The target is an acylphosphatase from the Parcubacteria group.

Target sequence: MKTRLECVISGKVQGVFFRDFIQERAFELGLTGLVSNRHDGTVSFIAEGEKPQLEKLLVAAQAGPARAEVTNIDMQWLEPIGEFFTFSVVAGRE

Starting nanobody, numbered sequentially along the chain: QVQLVESGGGLVQPGRSLRLSCAASGYTISGQLVAWYRQAPGKQRELVASILNPESTYYADSVKGRFTISRDNGKNTVYLQMNSLKPEDTAVYYCNVARGNYWGQGTQVTVSS

This is the structural model for those sequences.
Amino acid sequence: MKTRLECVISGKVQGVFFRDFIQERAFELGLTGLVSNRHDGTVSFIAEGEKPQLEKLLVAAQAGPARAEVTNIDMQWLEPIGEFFTFSVVAGRE
Amino acid sequence: QVQLVESGGGLVQPGRSLRLSCAASGYTISGQLVAWYRQAPGKQRELVASILNPESTYYADSVKGRFTISRDNGKNTVYLQMNSLKPEDTAVYYCNVARGNYWGQGTQVTVSS
Repeated sequence: MKTRLECVISGKVQGVFFRDFIQERAFELGLTGLVSNRHDGTVSFIAEGEKPQLEKLLVAAQAGPARAEVTNIDMQWLEPIGEFFTFSVVAGRE
Repeated sequence: QVQLVESGGGLVQPGRSLRLSCAASGYTISGQLVAWYRQAPGKQRELVASILNPESTYYADSVKGRFTISRDNGKNTVYLQMNSLKPEDTAVYYCNVARGNYWGQGTQVTVSS
């Protein structure tokens, strides 16, 4: 059964290749969605797929890439919309 | 009121074991991403291990094979079993619940001859 996970990740998470890290993990897990930097310094992502794979993405997000420091993750589990065909990085600063 | 209380730290010789506990009150940790972090003097805090469920765990490379994270949802508690302790494991260990960014006060682990 597919589901939807939305996360906002706080900490030292911009300028450390966090979005690329999330996309790579999501692709390996067969998930669709997007990840972006927010103006408040957080990283947000939306992912859809099987719940066990989404759970693995969440654990990976907490670990983050080498230079990241994750201090908070706000998450919501939602019904899938089916709006994504791939997992995209929204362009902008690292 | 949400509280995370770490316990189980202490002074031990290298090669010995300790089991840390993180007991939560005022918050149900079932289904939540819970982590152990550690901070040694003069170093940045680092993620040691985390658990969402038994099949979704993370371990830092420096502790893989030696540390095991687990939870008992009936006791609203997360554990860190630390085997084969080394002097480099010396740190204050903190429990963290990612959602809401709750932290405990920390428990000191010292591994010394």

All structures and effects described here are computed predictions, assessed at the binding interface rather than measured.

What does S56A/T57S do in the binder's CDR2, where Ser56 lightly touches the target's Glu55, Lys56 and Val59, and Thr57 grazes Val59? The variant ranks far better than the start and becomes the current lead. Ala56 packs against target Glu55, while Ser57 still only grazes Val59. A methyl group may suit the nonpolar stem of that glutamate better than a hydroxyl, though neither change is tested alone.

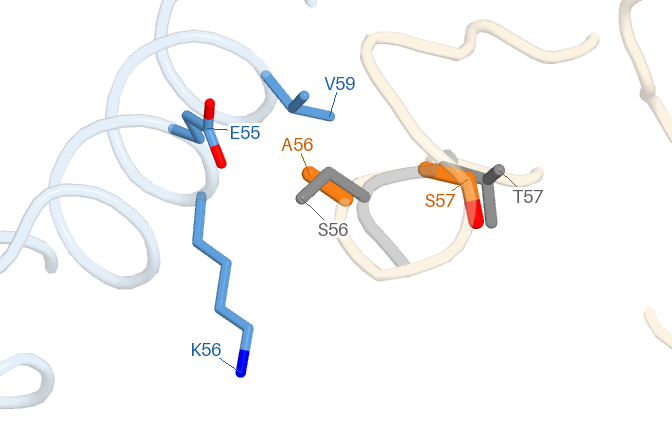
S56A/T57S beside target Glu55, Lys56 and Val59, with old side chains gray, new ones orange and target residues blue. Only one of the repeated predictions is pictured each time, with dashes for its possible hydrogen bonds; some don't hold up in repeat predictions, and the text doesn't count them.

How does G100K fare in CDR3, where the binder's Gly100 hydrogen-bonds through its backbone to target Asn72? It ranks worse than the current lead. Lys100 only brushes Asn72, and the bond is gone. Glycine allows backbone angles that other residues resist, which may be what positions this bond.

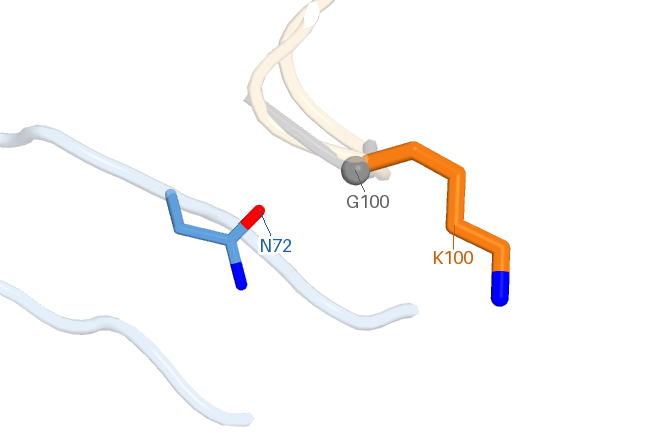
G100K beside target Asn72.

What about A35L/Y58F, when the binder's Ala35 grazes target Gln62 and its Tyr58 rests on target Ala63? A large drop in affinity is expected, and no reliable binding pose emerges. Leucine may crowd its neighbors, or the tyrosine hydroxyl may matter in a way the contacts do not show.

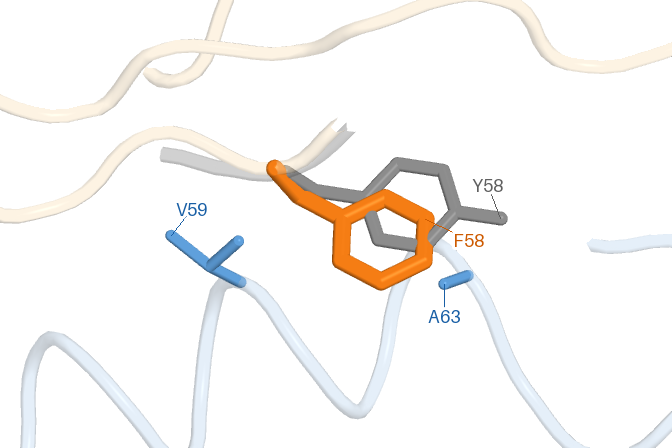
Y58F, overlaid on the earlier pose, with target Val59 and Ala63.

What follows from L52P/E55K, given that the binder's Leu52 packs against target Glu55 and its own Glu55 lightly touches target Lys56? This variant ranks far worse, and its placement on the target is uncertain. Proline could distort CDR2, and the charge reversal could repel target Lys56.

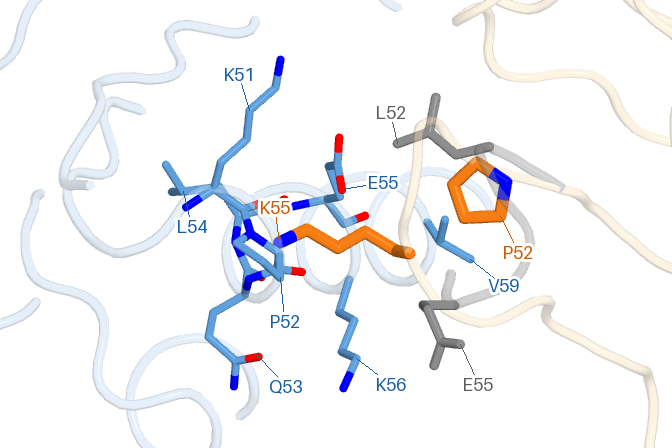
L52P/E55K, overlaid on the earlier pose, with target Glu55, Lys56 and Val59.

How does CDR3 respond to A98G/N101S? The binder's Ala98 skims target Gln62, Asn72 and Ile73, while Asn101 packs against Thr71 and Asn72, bonding to the backbone of Thr71 and through its own backbone to Asn72. The pair is expected to hurt. Gly98 has no steady contact and Ser101 just grazes Asn72, although the binder's Arg99 gains packing against target Ile73. Serine may be too short to replace the amide, and glycine may loosen the loop.

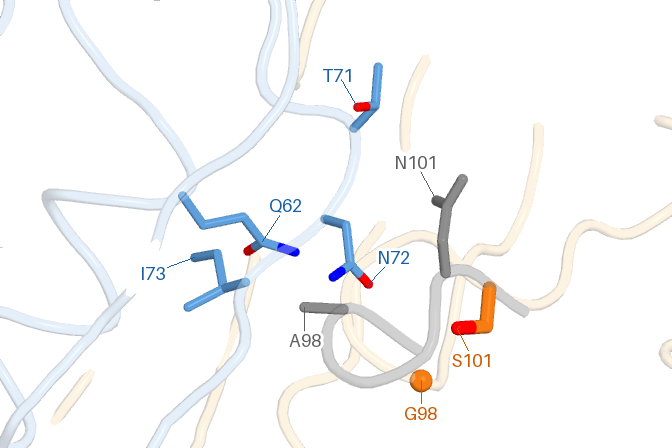
A98G/N101S with target Gln62, Thr71, Asn72 and Ile73.

What happens with N53K, at the binder asparagine that hydrogen-bonds to target Glu55? It ranks far worse, with no dependable pose. Lysine seems a natural partner for glutamate, but the site probably needs the short reach and bonding geometry of asparagine more than an opposite charge.

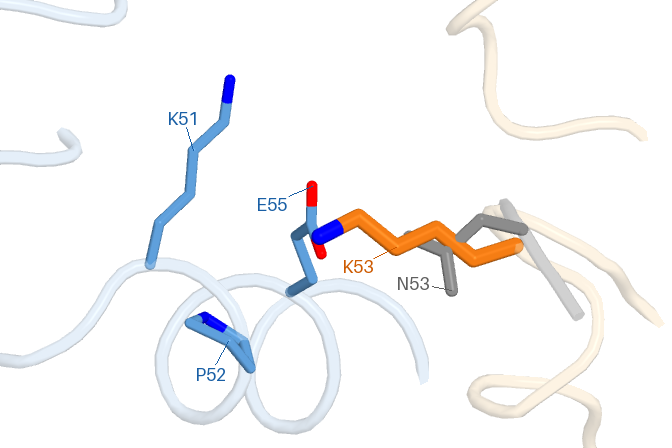
N53K, overlaid on the earlier pose, with target Lys51, Pro52 and Glu55.

And N53H/A98S, which replaces the same partner of target Glu55 along with the alanine skimming target Gln62, Asn72 and Ile73? Predicted affinity falls sharply, and the complex cannot be modelled with confidence. Histidine can donate a hydrogen bond, but its ring may not fit here. The serine may also contribute.

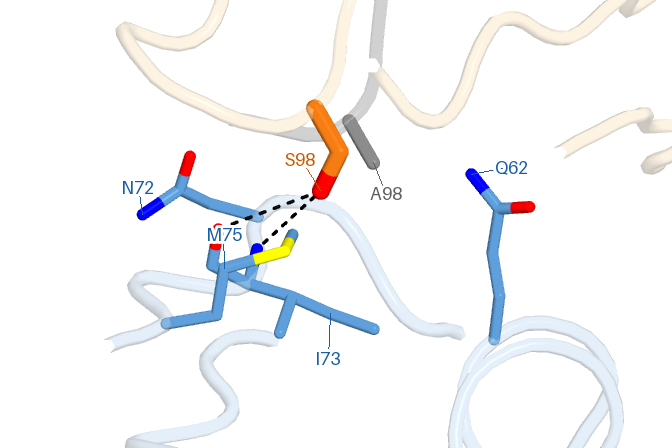
A98S with target Gln62, Asn72, Ile73 and Met75.

Where does L33F/N53D rank, with the binder's CDR1 Leu33 lying against target Leu58, Val59 and Gln62, and Asn53 bonded to target Glu55? It falls far below the current lead and yields no convincing pose. Aspartate keeps asparagine's size but swaps a hydrogen-bond donor for a negative charge, which likely repels the glutamate. Phenylalanine may also be too bulky against this helix.

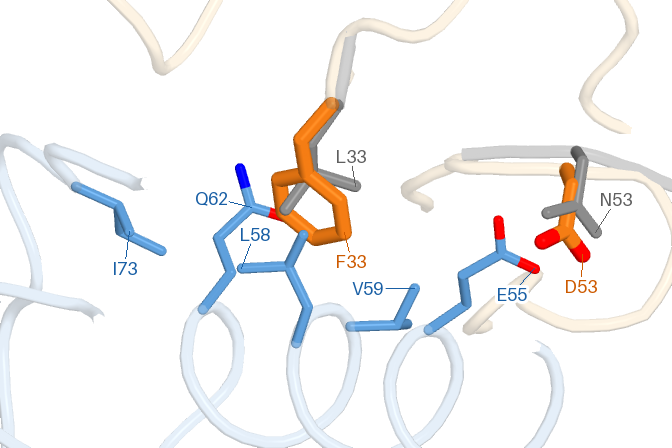
L33F/N53D, overlaid on the earlier pose, with target Glu55, Leu58, Val59 and Gln62.

What comes of L33F/G100D, which alters that same leucine on the target helix and the glycine bonded to target Asn72? The combination is expected to hurt greatly, and the binding position is unresolved. As with lysine, a side chain at binder position 100 may strain the loop, on top of any crowding from the ring.

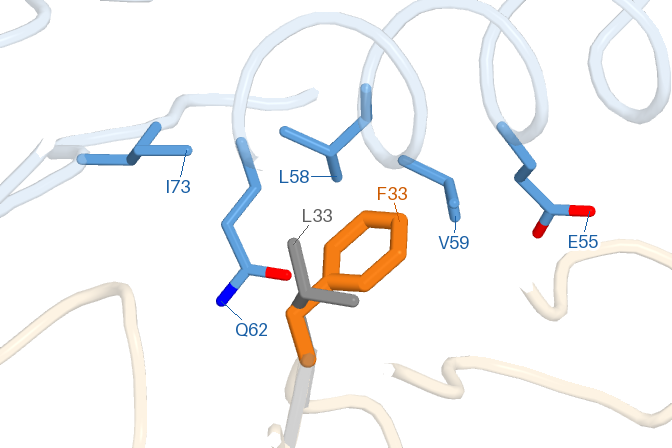
L33F, overlaid on the earlier pose, with target Leu58, Val59 and Gln62.

How does L52Q/N96Y compare, when the binder's Leu52 packs against target Glu55 and Asn96 has only a glancing contact with target Gln62? It ranks far worse, without a trustworthy pose. Glutamine puts a polar group near the target's hydrophobic Leu58 and Val59, and tyrosine may need more room than is available.

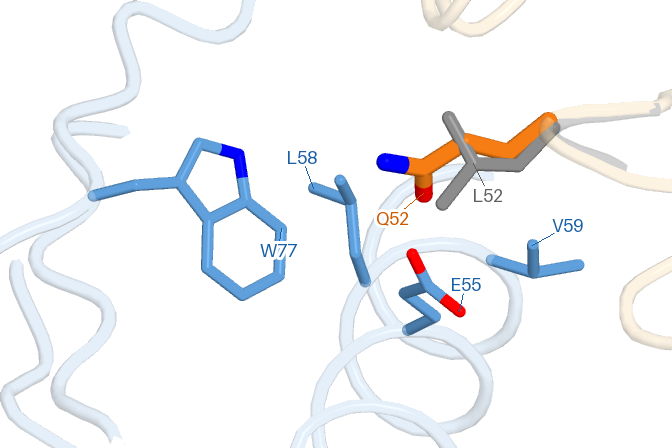
L52Q, overlaid on the earlier pose, with target Glu55, Leu58, Val59 and Trp77.

What is the effect of E55D/R99K, where the binder's Glu55 brushes target Lys56 and Arg99 packs against target Met75? The pair is expected to enhance affinity, and both changes join the current lead. Asp55 still brushes Lys56, and Lys99 still packs against Met75. Each keeps its charge in a smaller side chain, but the contacts do not explain the gain or show which change supplies it.

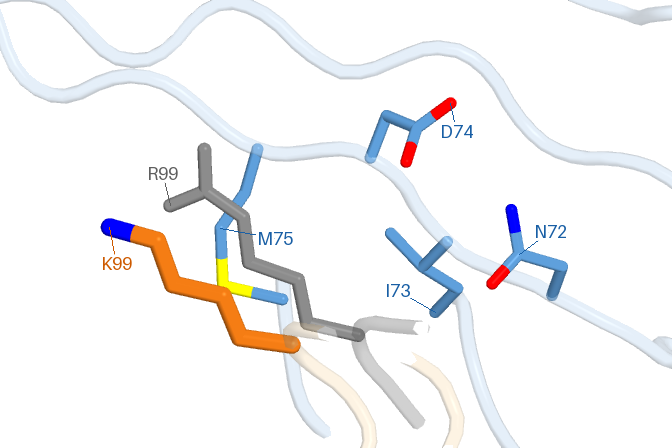
R99K with target Asn72, Ile73, Asp74 and Met75.

What does L52I do, with the binder's Leu52 now resting on target Glu55 and Val59? It ranks better and is carried forward. Ile52 touches the same residues, while the binder's Asn101 loses its bond to the backbone of target Thr71. The contacts offer no clear explanation, though isoleucine's branch near the backbone may steady the loop or fit the helix more closely.

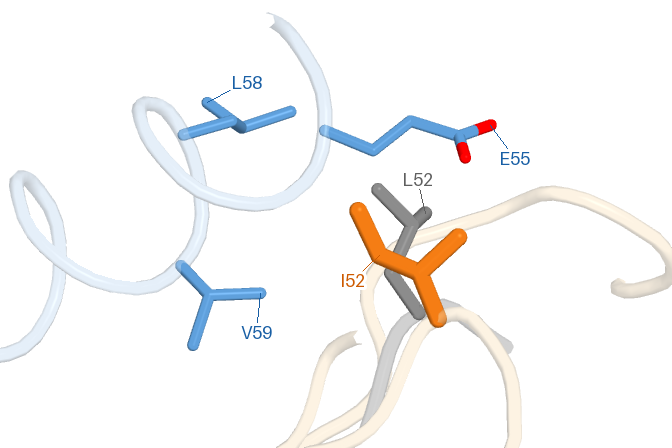
L52I with target Glu55, Leu58 and Val59.

How does this lead take L33F/N101S, given that its Leu33 packs against target Leu58 and Gln62, and its Asn101 packs against and hydrogen-bonds to target Asn72? The variant is expected to reduce affinity greatly, and no firm pose is found. The earlier variant carrying Ser101 kept its pose, whereas none with Phe33 does, so suspicion falls mainly on the ring.

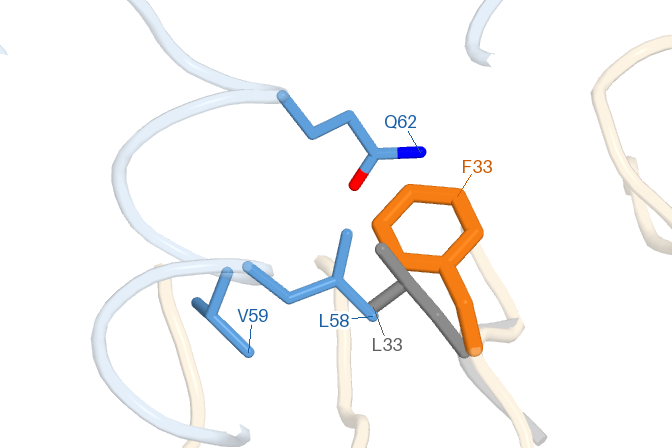
L33F, overlaid on the earlier pose, with target Leu58, Val59 and Gln62.

What about I52Y/A56Y, where the binder's Ile52 lies against target Glu55 and Val59, and Ala56 against target Glu55 and Lys56? It ranks far worse, and the modelled complex is unreliable. Both original residues sit against the same stretch of helix, where aromatic rings may push the loop away.

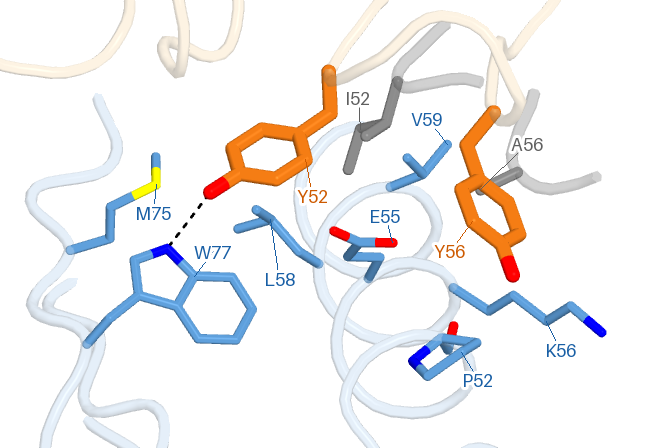
I52Y/A56Y with target Glu55, Lys56, Leu58 and Val59.

What results from L33I/N101L, replacing the binder's leucine on target Leu58 and Gln62 and its asparagine bonded to target Asn72? A large loss of affinity is predicted, with no credible pose. Leucine cannot make the amide's hydrogen bonds, and isoleucine's different branching may fit poorly at position 33. Either could be responsible.

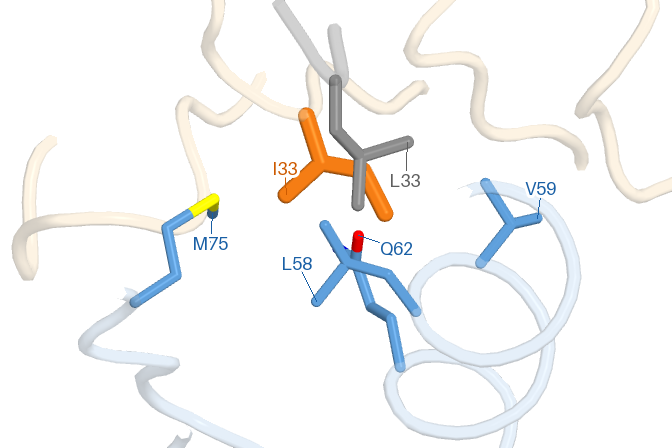
L33I with target Leu58, Val59, Gln62 and Met75.

How does A56K/S57I fare, when the binder's Ala56 packs against target Glu55 and Lys56, and Ser57 grazes target Val59? This variant ranks far worse, and its docking is uncertain. Both changes add bulk beside the helix, and the new lysine may be repelled by target Lys56 despite the neighboring glutamate.

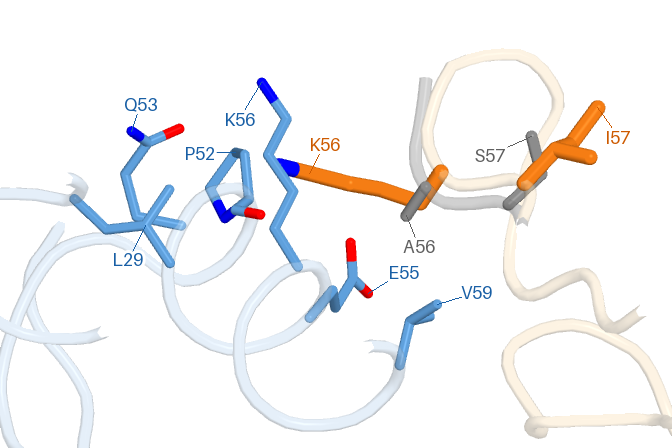
A56K/S57I, overlaid on the earlier pose, with target Glu55, Lys56 and Val59.

The best design overall carries L52I/E55D/S56A/T57S/R99K. It ranks far better than the start, and its interface is predicted with confidence.

Final sequence: QVQLVESGGGLVQPGRSLRLSCAASGYTISGQLVAWYRQAPGKQRELVASIINPDASYYADSVKGRFTISRDNGKNTVYLQMNSLKPEDTAVYYCNVAKGNYWGQGTQVTVSS

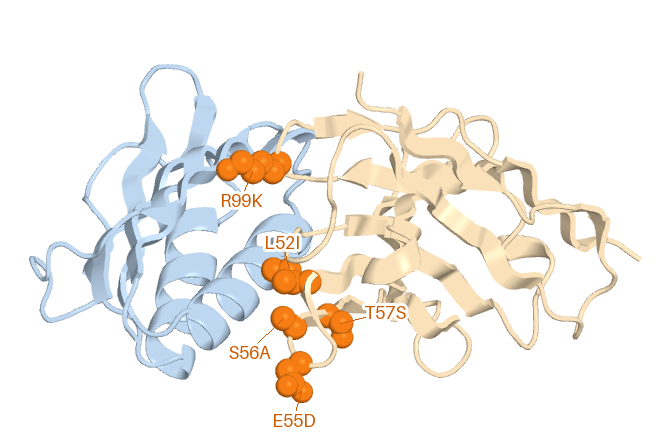
The whole final complex, with the target pale blue, the binder pale orange and the side chains that differ from the start as orange spheres.

What, then, does this target want from a binder? Along its helix from Glu55 to Ala63, the predictions favor compact nonpolar packing: binder Leu33 against Leu58 and Gln62, Ile52 against Glu55 and Val59, and Ala56 against Glu55 and Lys56. They also favor short, neutral hydrogen-bond partners, above all binder Asn53 for target Glu55. The binder's Ser50, bonded to Gln62, and Leu47, packed against Gln62 and Ala63, are never varied, while Tyr58 covers Ala63.

Along the target's strand, the predictions favor binder Gly100 and Asn101 near Asn72, and the long stem of Lys99 against Met75. They disfavor replacing Asn53 or Gly100 and, on the evidence of paired changes only, bulky side chains at binder positions 33, 52 and 56, a positive charge at 55 or 56, and loss of the amide at 101. Small changes that preserve charge and avoid added bulk have the best predicted prospects.